# Substitutions in an antibody Fv against a galectin

The target is a galectin from placental mammals: MSSTVPHKTSLPDGLRTGTVMRIRGIVPDKASRFHVNLLCSEDQGADAALHFNPRLDTSEVVFNSMEQGKWGAEERGAGVPFQRGQPFEVLLITAEDGFKAVVGDTPYHNFRHRMPLTRVRALEVSGDVLLDSVRIF

The starting Fv, with heavy (H:) and light (L:) chains each numbered sequentially, is: VH: QITLKESGPTLVKPTQTLTLTCTVSGFSLTDYAVNWIRQPPGKALEWLGVILSDLILEYNAAFMSRLTITKDNSKNQVVLTMNNMDPVDTATYYCAREGDSQSANGLEYWGQGTLVTVSS VL: DIQMTQSPSSLSASVGDRVTITCKASQDVYNHLAWYQQKPGKAPKLLIYDASSRATGVPDRFSGSGYGTDFTFTISSLQPEDIATYFCQQLFWQNATFGQGTKLEIK

Modelled complex:
């Protein structure tokens, strides 16, 4: 079942070590890119503890943060575990030292924490994606 | 006071469709996910599925070809429909609410359960 | 599908004993494991969530620990009212699988 993006899930209790965000969807046939953000508020222009950005158009997956309206240093995962027209499952695991991204059943990238977890207030999914499921554990 | 109560037929013939209704009170179906679980006599608990929203609607893979979970928020009802019942589907069926509205961390509130017997 | 294996399947102990039940997952469930108590003819009651957090109103003698695939549930001093079957449940992967249960009896 697909749902409309942009999608936001409120996280009023924030994140703690052990919290897992599971996102399932389908990459459309003509997808350019999509992203998952862990935002510090639901307001437009919010800081992001994590910006997770699969880019089918440039064949890369970018990880970043945003603080005071400015992007931090970009990180890139090895390979692109997303294909146009295919379903995917992403886990964003909140570990003590960072976010661990798992795509399918394969560990993909570790993104060290750049800000306190207690600042996170929302999960956002947007861009060229058909969203099937978002679950917080 | 939070309550859940399962209702529906207690006897179903093989091949028939089972429909069970979970009526809830004390919380909103827009805020908390409701799960269905069953337990064959003397056996382990078996998770069937969960519903809250378009993005939180999941089924046990072993049952998804014949299982449907729907809800009516205004009637405080969650409905389980299971096609093509077989005697092995004889079990006590429960609905249960998750303890937290944000995350799936446990089933805190349970109905009393209803025994469904599948036999000729 | 993920398998959840409880050990032992049944257990007899005396009042005051320390009781330990284990649950093994066939793959990593991180800390997303719950423990339930079920008395005959009753619905299960949640005791532990997120591997180690006690649910509201659950006595201190009940505890849980573990991470990943190996989990332990402990009753520090067994009471007569603790006679029940105990189940673990992983809540992370599809099918939210329960263990097969551990029946606890008093000697």

All structures and binding outcomes described here are predictions, and none is a measurement.

Trial 1. With H:D100S in CDR-H3, predicted binding is stronger than in the starting design. The aspartate lies close to the target's D13, whereas the neutral serine only grazes it, so the gain probably comes from relieving repulsion between two negative charges. Nearby, H:Q102 gains contact with target D13, and H:S103 loses contact with target I136. This variant becomes the parent, the best design so far and the basis for the next substitution.

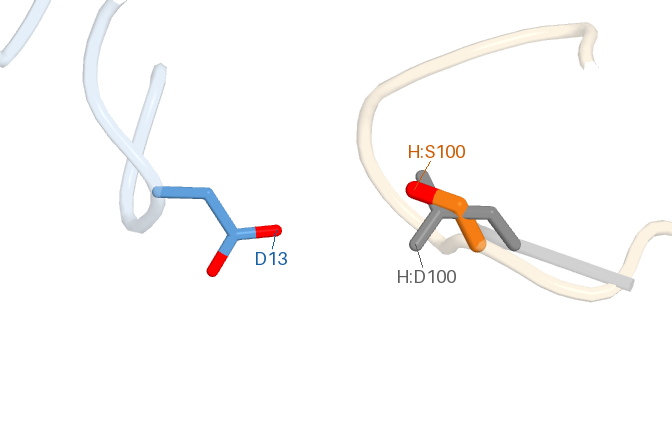
H:D100S near target D13, with the old side chain in gray, the new one in orange and the target in blue. Only one of the repeated predictions is pictured each time, with dashes for its possible hydrogen bonds; some don't hold up in repeat predictions, and the text doesn't count them.

Trial 2. H:A104R, also in CDR-H3, comes out far behind the parent in the prediction. The alanine rests against target F137 and forms a backbone-to-backbone hydrogen bond with the strand residue I136. The arginine variant cannot be placed reliably on the target, plausibly because such close backbone pairing leaves no room for a long side chain. Alanine stays.

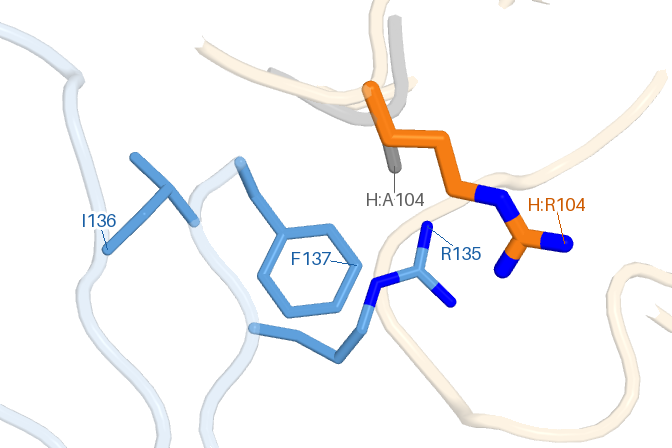
H:A104R laid onto the parent's pose, with target R135, I136 and F137.

Trial 3. L:Y30W in CDR-L1 leaves predicted binding about the same. Either ring lies against target I93, which suggests that tyrosine already supplies the useful nonpolar contact. Elsewhere, H:L55 merely trades a contact with target S3 for one with S2. The parent keeps its tyrosine.

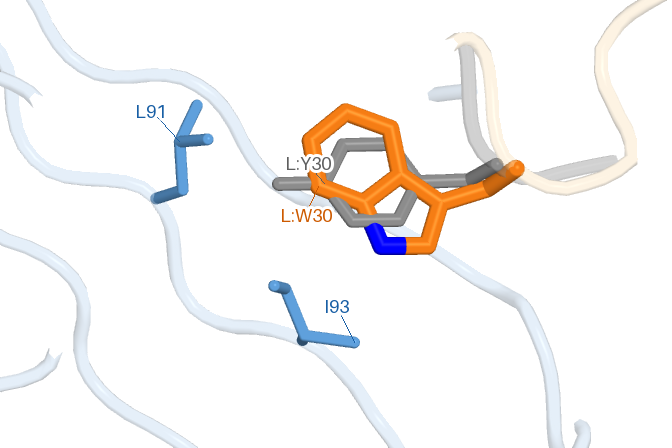
L:Y30W beside target L91 and I93.

Trial 4. The CDR-L1 substitution L:H32K is computed to be favorable. Histidine hydrogen-bonds to the backbone of target G18 and touches F137. Lysine keeps both interactions, adds a hydrogen bond to the F137 backbone and lies against V20. Its long, flexible side chain seems to let the amino group reach two backbone acceptors while its carbons cover nonpolar surface. L:K32 joins the parent.

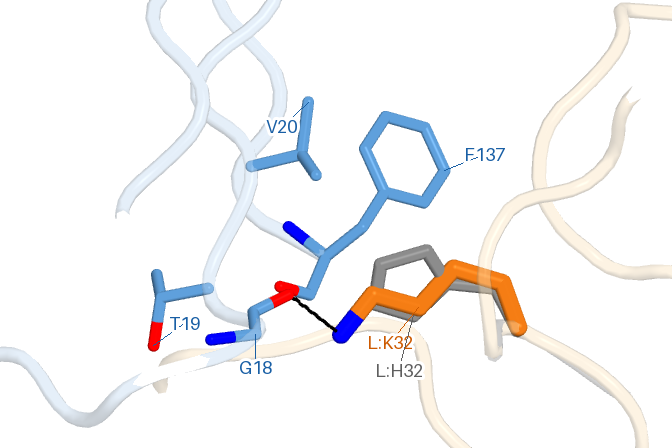
L:H32K with target G18, T19, V20 and F137.

Trial 5. H:Q102I in CDR-H3 is predicted to diminish binding. Glutamine fits along target loop residues L11, P12 and D13 and hydrogen-bonds to the backbone of D13 and G14. Isoleucine retains only the P12 contact, probably because it is shorter and has no polar group to offer the loop's backbone. Glutamine is retained.

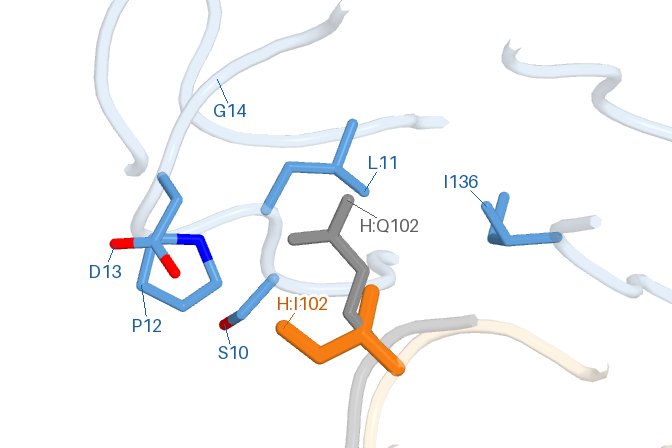
H:Q102I with target residues S10 through G14 and I136.

Trial 6. Predicted binding is weaker with H:L55Y in CDR-H2. Leucine nestles among target S3, H7 and the strand from L131 to V134, while tyrosine leaves this patch and only brushes M1. Other contacts shift too: H:I56 moves from target R135 to S133, H:L52 and H:E58 engage R135, and L:F92 loses its backbone hydrogen bond to target R22. The ring appears too bulky for the space leucine fills, and the parent is unchanged.

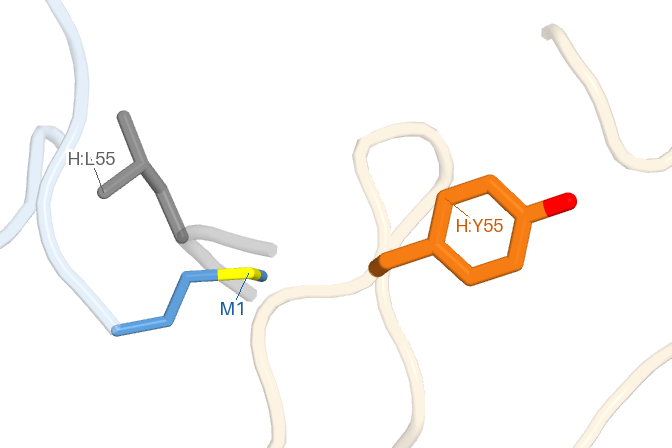
H:L55Y near target M1, with the parent laid onto the variant's pose.

Trial 7. At the next CDR-H2 position, H:I56R is computed to be strongly unfavorable. Isoleucine leans on target R135, whereas arginine hydrogen-bonds to the V134 backbone. H:L52 and H:E58 pick up contacts with R135, but H:L55 loses its hold on target H7, L131 and D132. A positive charge beside R135 may push the loop out of its snug fit. The substitution is dropped.

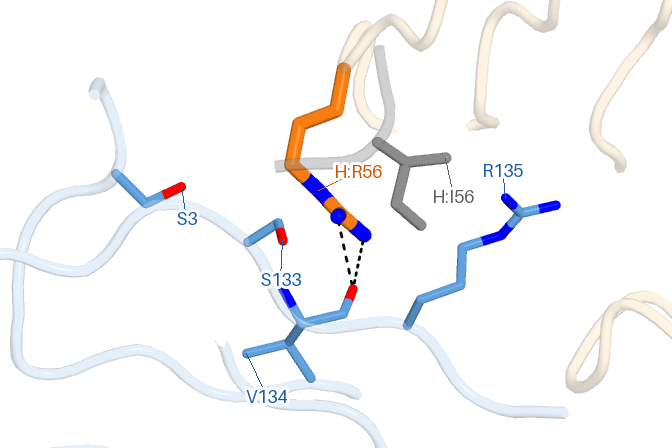
H:I56R with target S3, S133, V134 and R135.

Trial 8. H:L55V comes out behind in the prediction. Valine still touches target H7, L131 and S133, but gives up leucine's contacts with S3, D132 and V134. Taken with the tyrosine result, this suggests a site that selects for size and shape, with valine too short and tyrosine too large. Leucine remains.

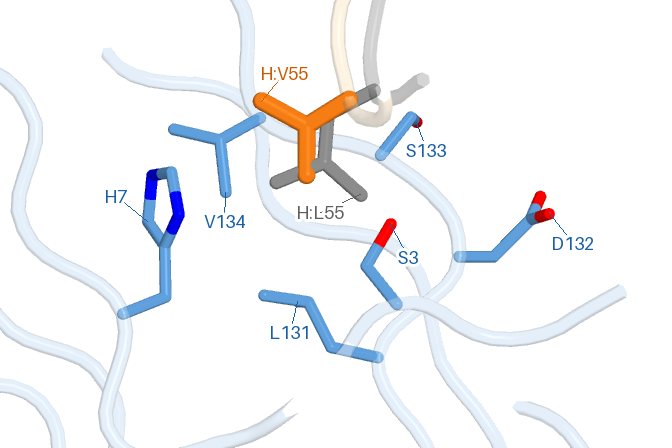
H:L55V with target S3, H7 and L131 through V134.

Trial 9. L:F92R in CDR-L3 is predicted to diminish binding sharply. Phenylalanine covers target V20, L91 and F137, and its backbone hydrogen-bonds to R22. The arginine variant has no dependable modelled placement, so its contacts cannot be read. A positive charge is likely a poor match for a nonpolar patch bordered by another arginine. The parent stands.

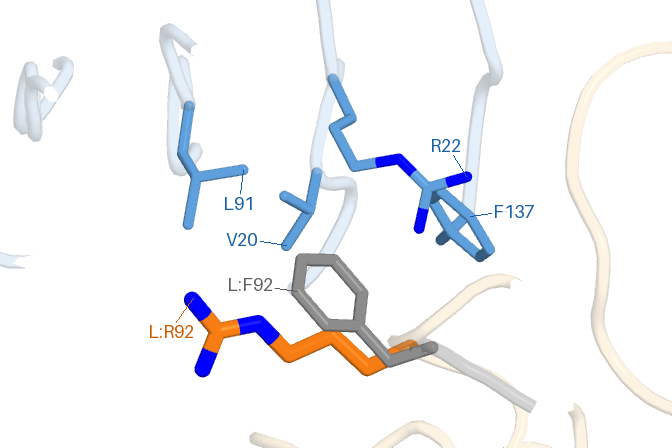
L:F92R laid onto the parent's pose, with target V20, R22, L91 and F137.

Trial 10. With L:K32L, predicted binding is much weaker. Leucine's side chain cannot replace lysine's hydrogen bonds to the backbone of target G18 and F137, and the prediction leaves it uncertain how this variant sits on the target. Nonpolar character alone seems insufficient here, even with V20 and F137 close by. Lysine is kept.

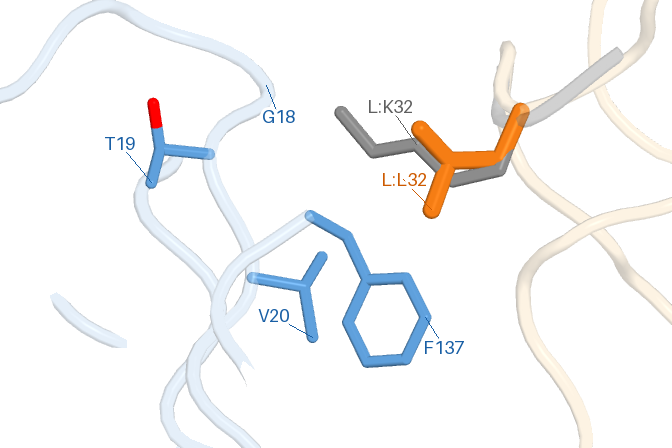
L:K32L with target G18, T19, V20 and F137.

Trial 11. L:K32V falls far behind the parent in the prediction. Valine touches target F137 but loses V20 and both of lysine's hydrogen bonds. The losses extend to CDR-H3, where H:Q102 and H:A104 no longer bond to the backbone of target D13 and I136, respectively, and H:S103 parts from F137. Histidine and lysine can both donate side-chain hydrogen bonds, unlike leucine and valine, so a donor here may help seat the neighboring loop as well. Lysine again stays.

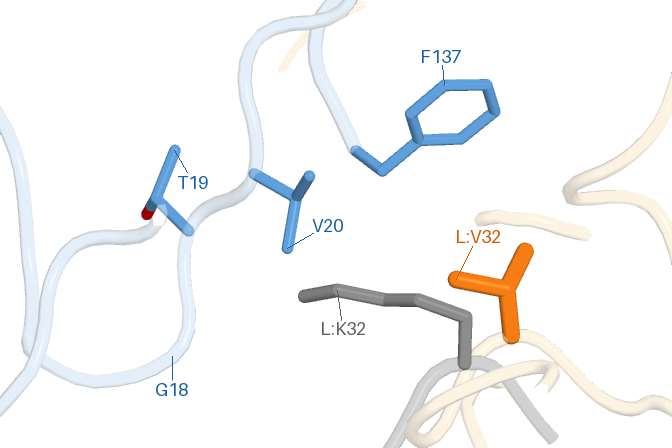
L:K32V with target G18, T19, V20 and F137.

Trial 12. L:F92L is predicted to boost binding. Leucine preserves the backbone hydrogen bond to target R22 and the contacts with L91 and F137, though not V20. Meanwhile H:E58 gains salt bridges to target R24 and R135, L:W93 meets target L91, and H:Q102 loses contact with target P12. A smaller side chain that is still nonpolar may let the neighboring residues settle closer. L:L92 is carried into the parent.

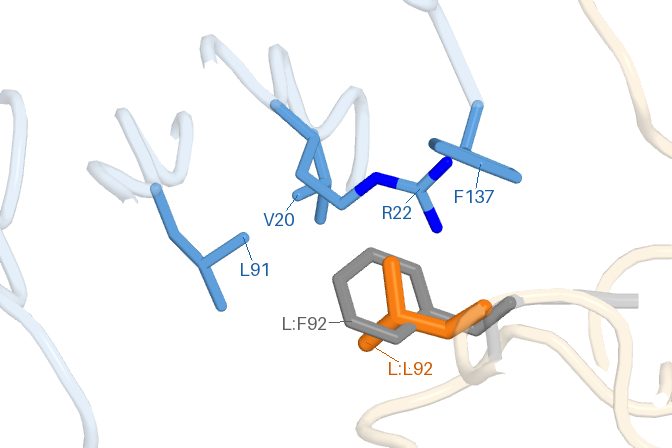
L:F92L with target V20, R22, L91 and F137.

Trial 13. In CDR-H3, H:E98W is computed to be highly unfavorable. Glutamate forms a salt bridge with target R135, while tryptophan only lies against that arginine, and H:Q102 loses its packing against target D13. A large ring is apparently no substitute for the charge pair, and glutamate stays.

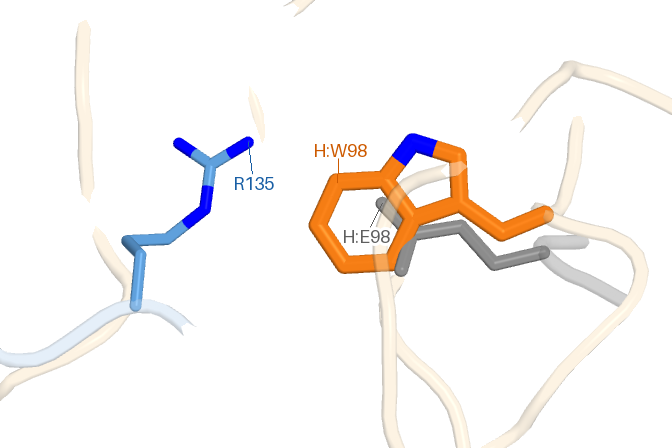
H:E98W beside target R135.

Trial 14. H:V50D in CDR-H2 comes out roughly level with the parent in the prediction. Valine scarcely reaches target R135, and aspartate forms a salt bridge with it, so the contacts alone do not explain the lack of gain. H:E58 and H:E98 already pair with R135, and a further acid may add too little to repay the cost of shedding its water. Valine is kept.

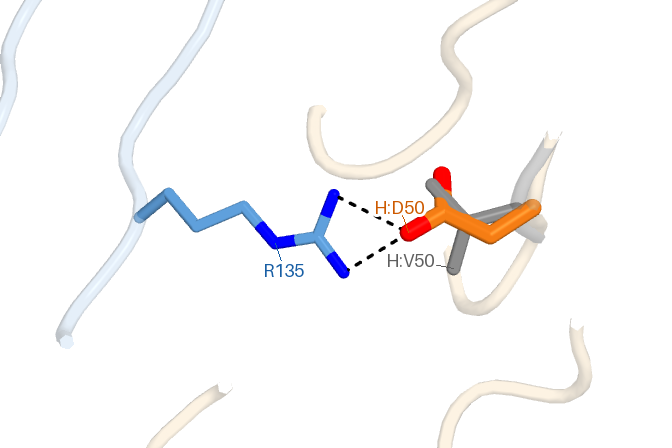
H:V50D beside target R135.

Trial 15. The CDR-H2 substitution H:E58I makes predicted binding far weaker. Glutamate forms salt bridges with target R22, R24 and R135. Isoleucine can form none, and it touches F137 instead as the Fv adopts a different pose. The acid probably helps orient the antibody against this cluster of arginines, and the parent retains it.

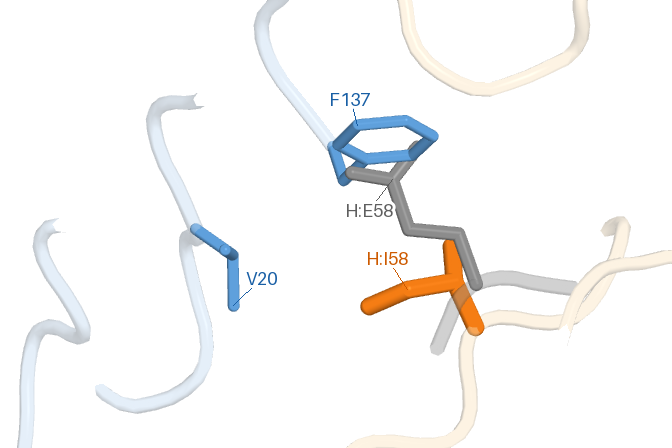
H:E58I with target V20 and F137, and the parent laid onto the variant's pose.

The best design of the series carries H:D100S, L:H32K and L:F92L. It comes out far ahead of the starting design in the prediction, and its interface is modelled with confidence.

Its sequence is: VH: QITLKESGPTLVKPTQTLTLTCTVSGFSLTDYAVNWIRQPPGKALEWLGVILSDLILEYNAAFMSRLTITKDNSKNQVVLTMNNMDPVDTATYYCAREGSSQSANGLEYWGQGTLVTVSS VL: DIQMTQSPSSLSASVGDRVTITCKASQDVYNKLAWYQQKPGKAPKLLIYDASSRATGVPDRFSGSGYGTDFTFTISSLQPEDIATYFCQQLLWQNATFGQGTKLEIK

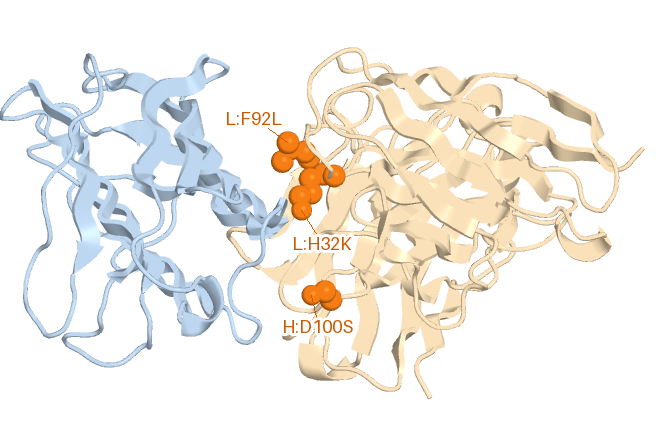
The whole final complex, with the target in pale blue, the Fv in pale orange and the side chains that differ from the start as orange spheres.

Against this galectin, the predictions favor charges matched to their local surroundings. Glutamates at H:E58 and H:E98 pair with the target's arginine cluster of R22, R24 and R135, while neutral H:S100 is preferred to an acid beside target D13. They also favor hydrogen bonds to the target's backbone, made by the long polar side chains of L:K32 and H:Q102 and by the backbone of the small H:A104. At the packing positions, medium-sized aliphatic residues fare best among those tried: H:L55 against target H7 and the strand around S133, H:I56 against R135, and L:L92 against target L91 and F137.

The predictions disfavor arginine in place of H:I56, H:A104 or the nonpolar residue at L:92. They also disfavor making H:L55 bulkier or shorter, and replacing either glutamate, L:K32 or H:Q102 with a nonpolar residue. A larger ring at L:Y30 or an extra acid at H:V50 brings no clear predicted gain.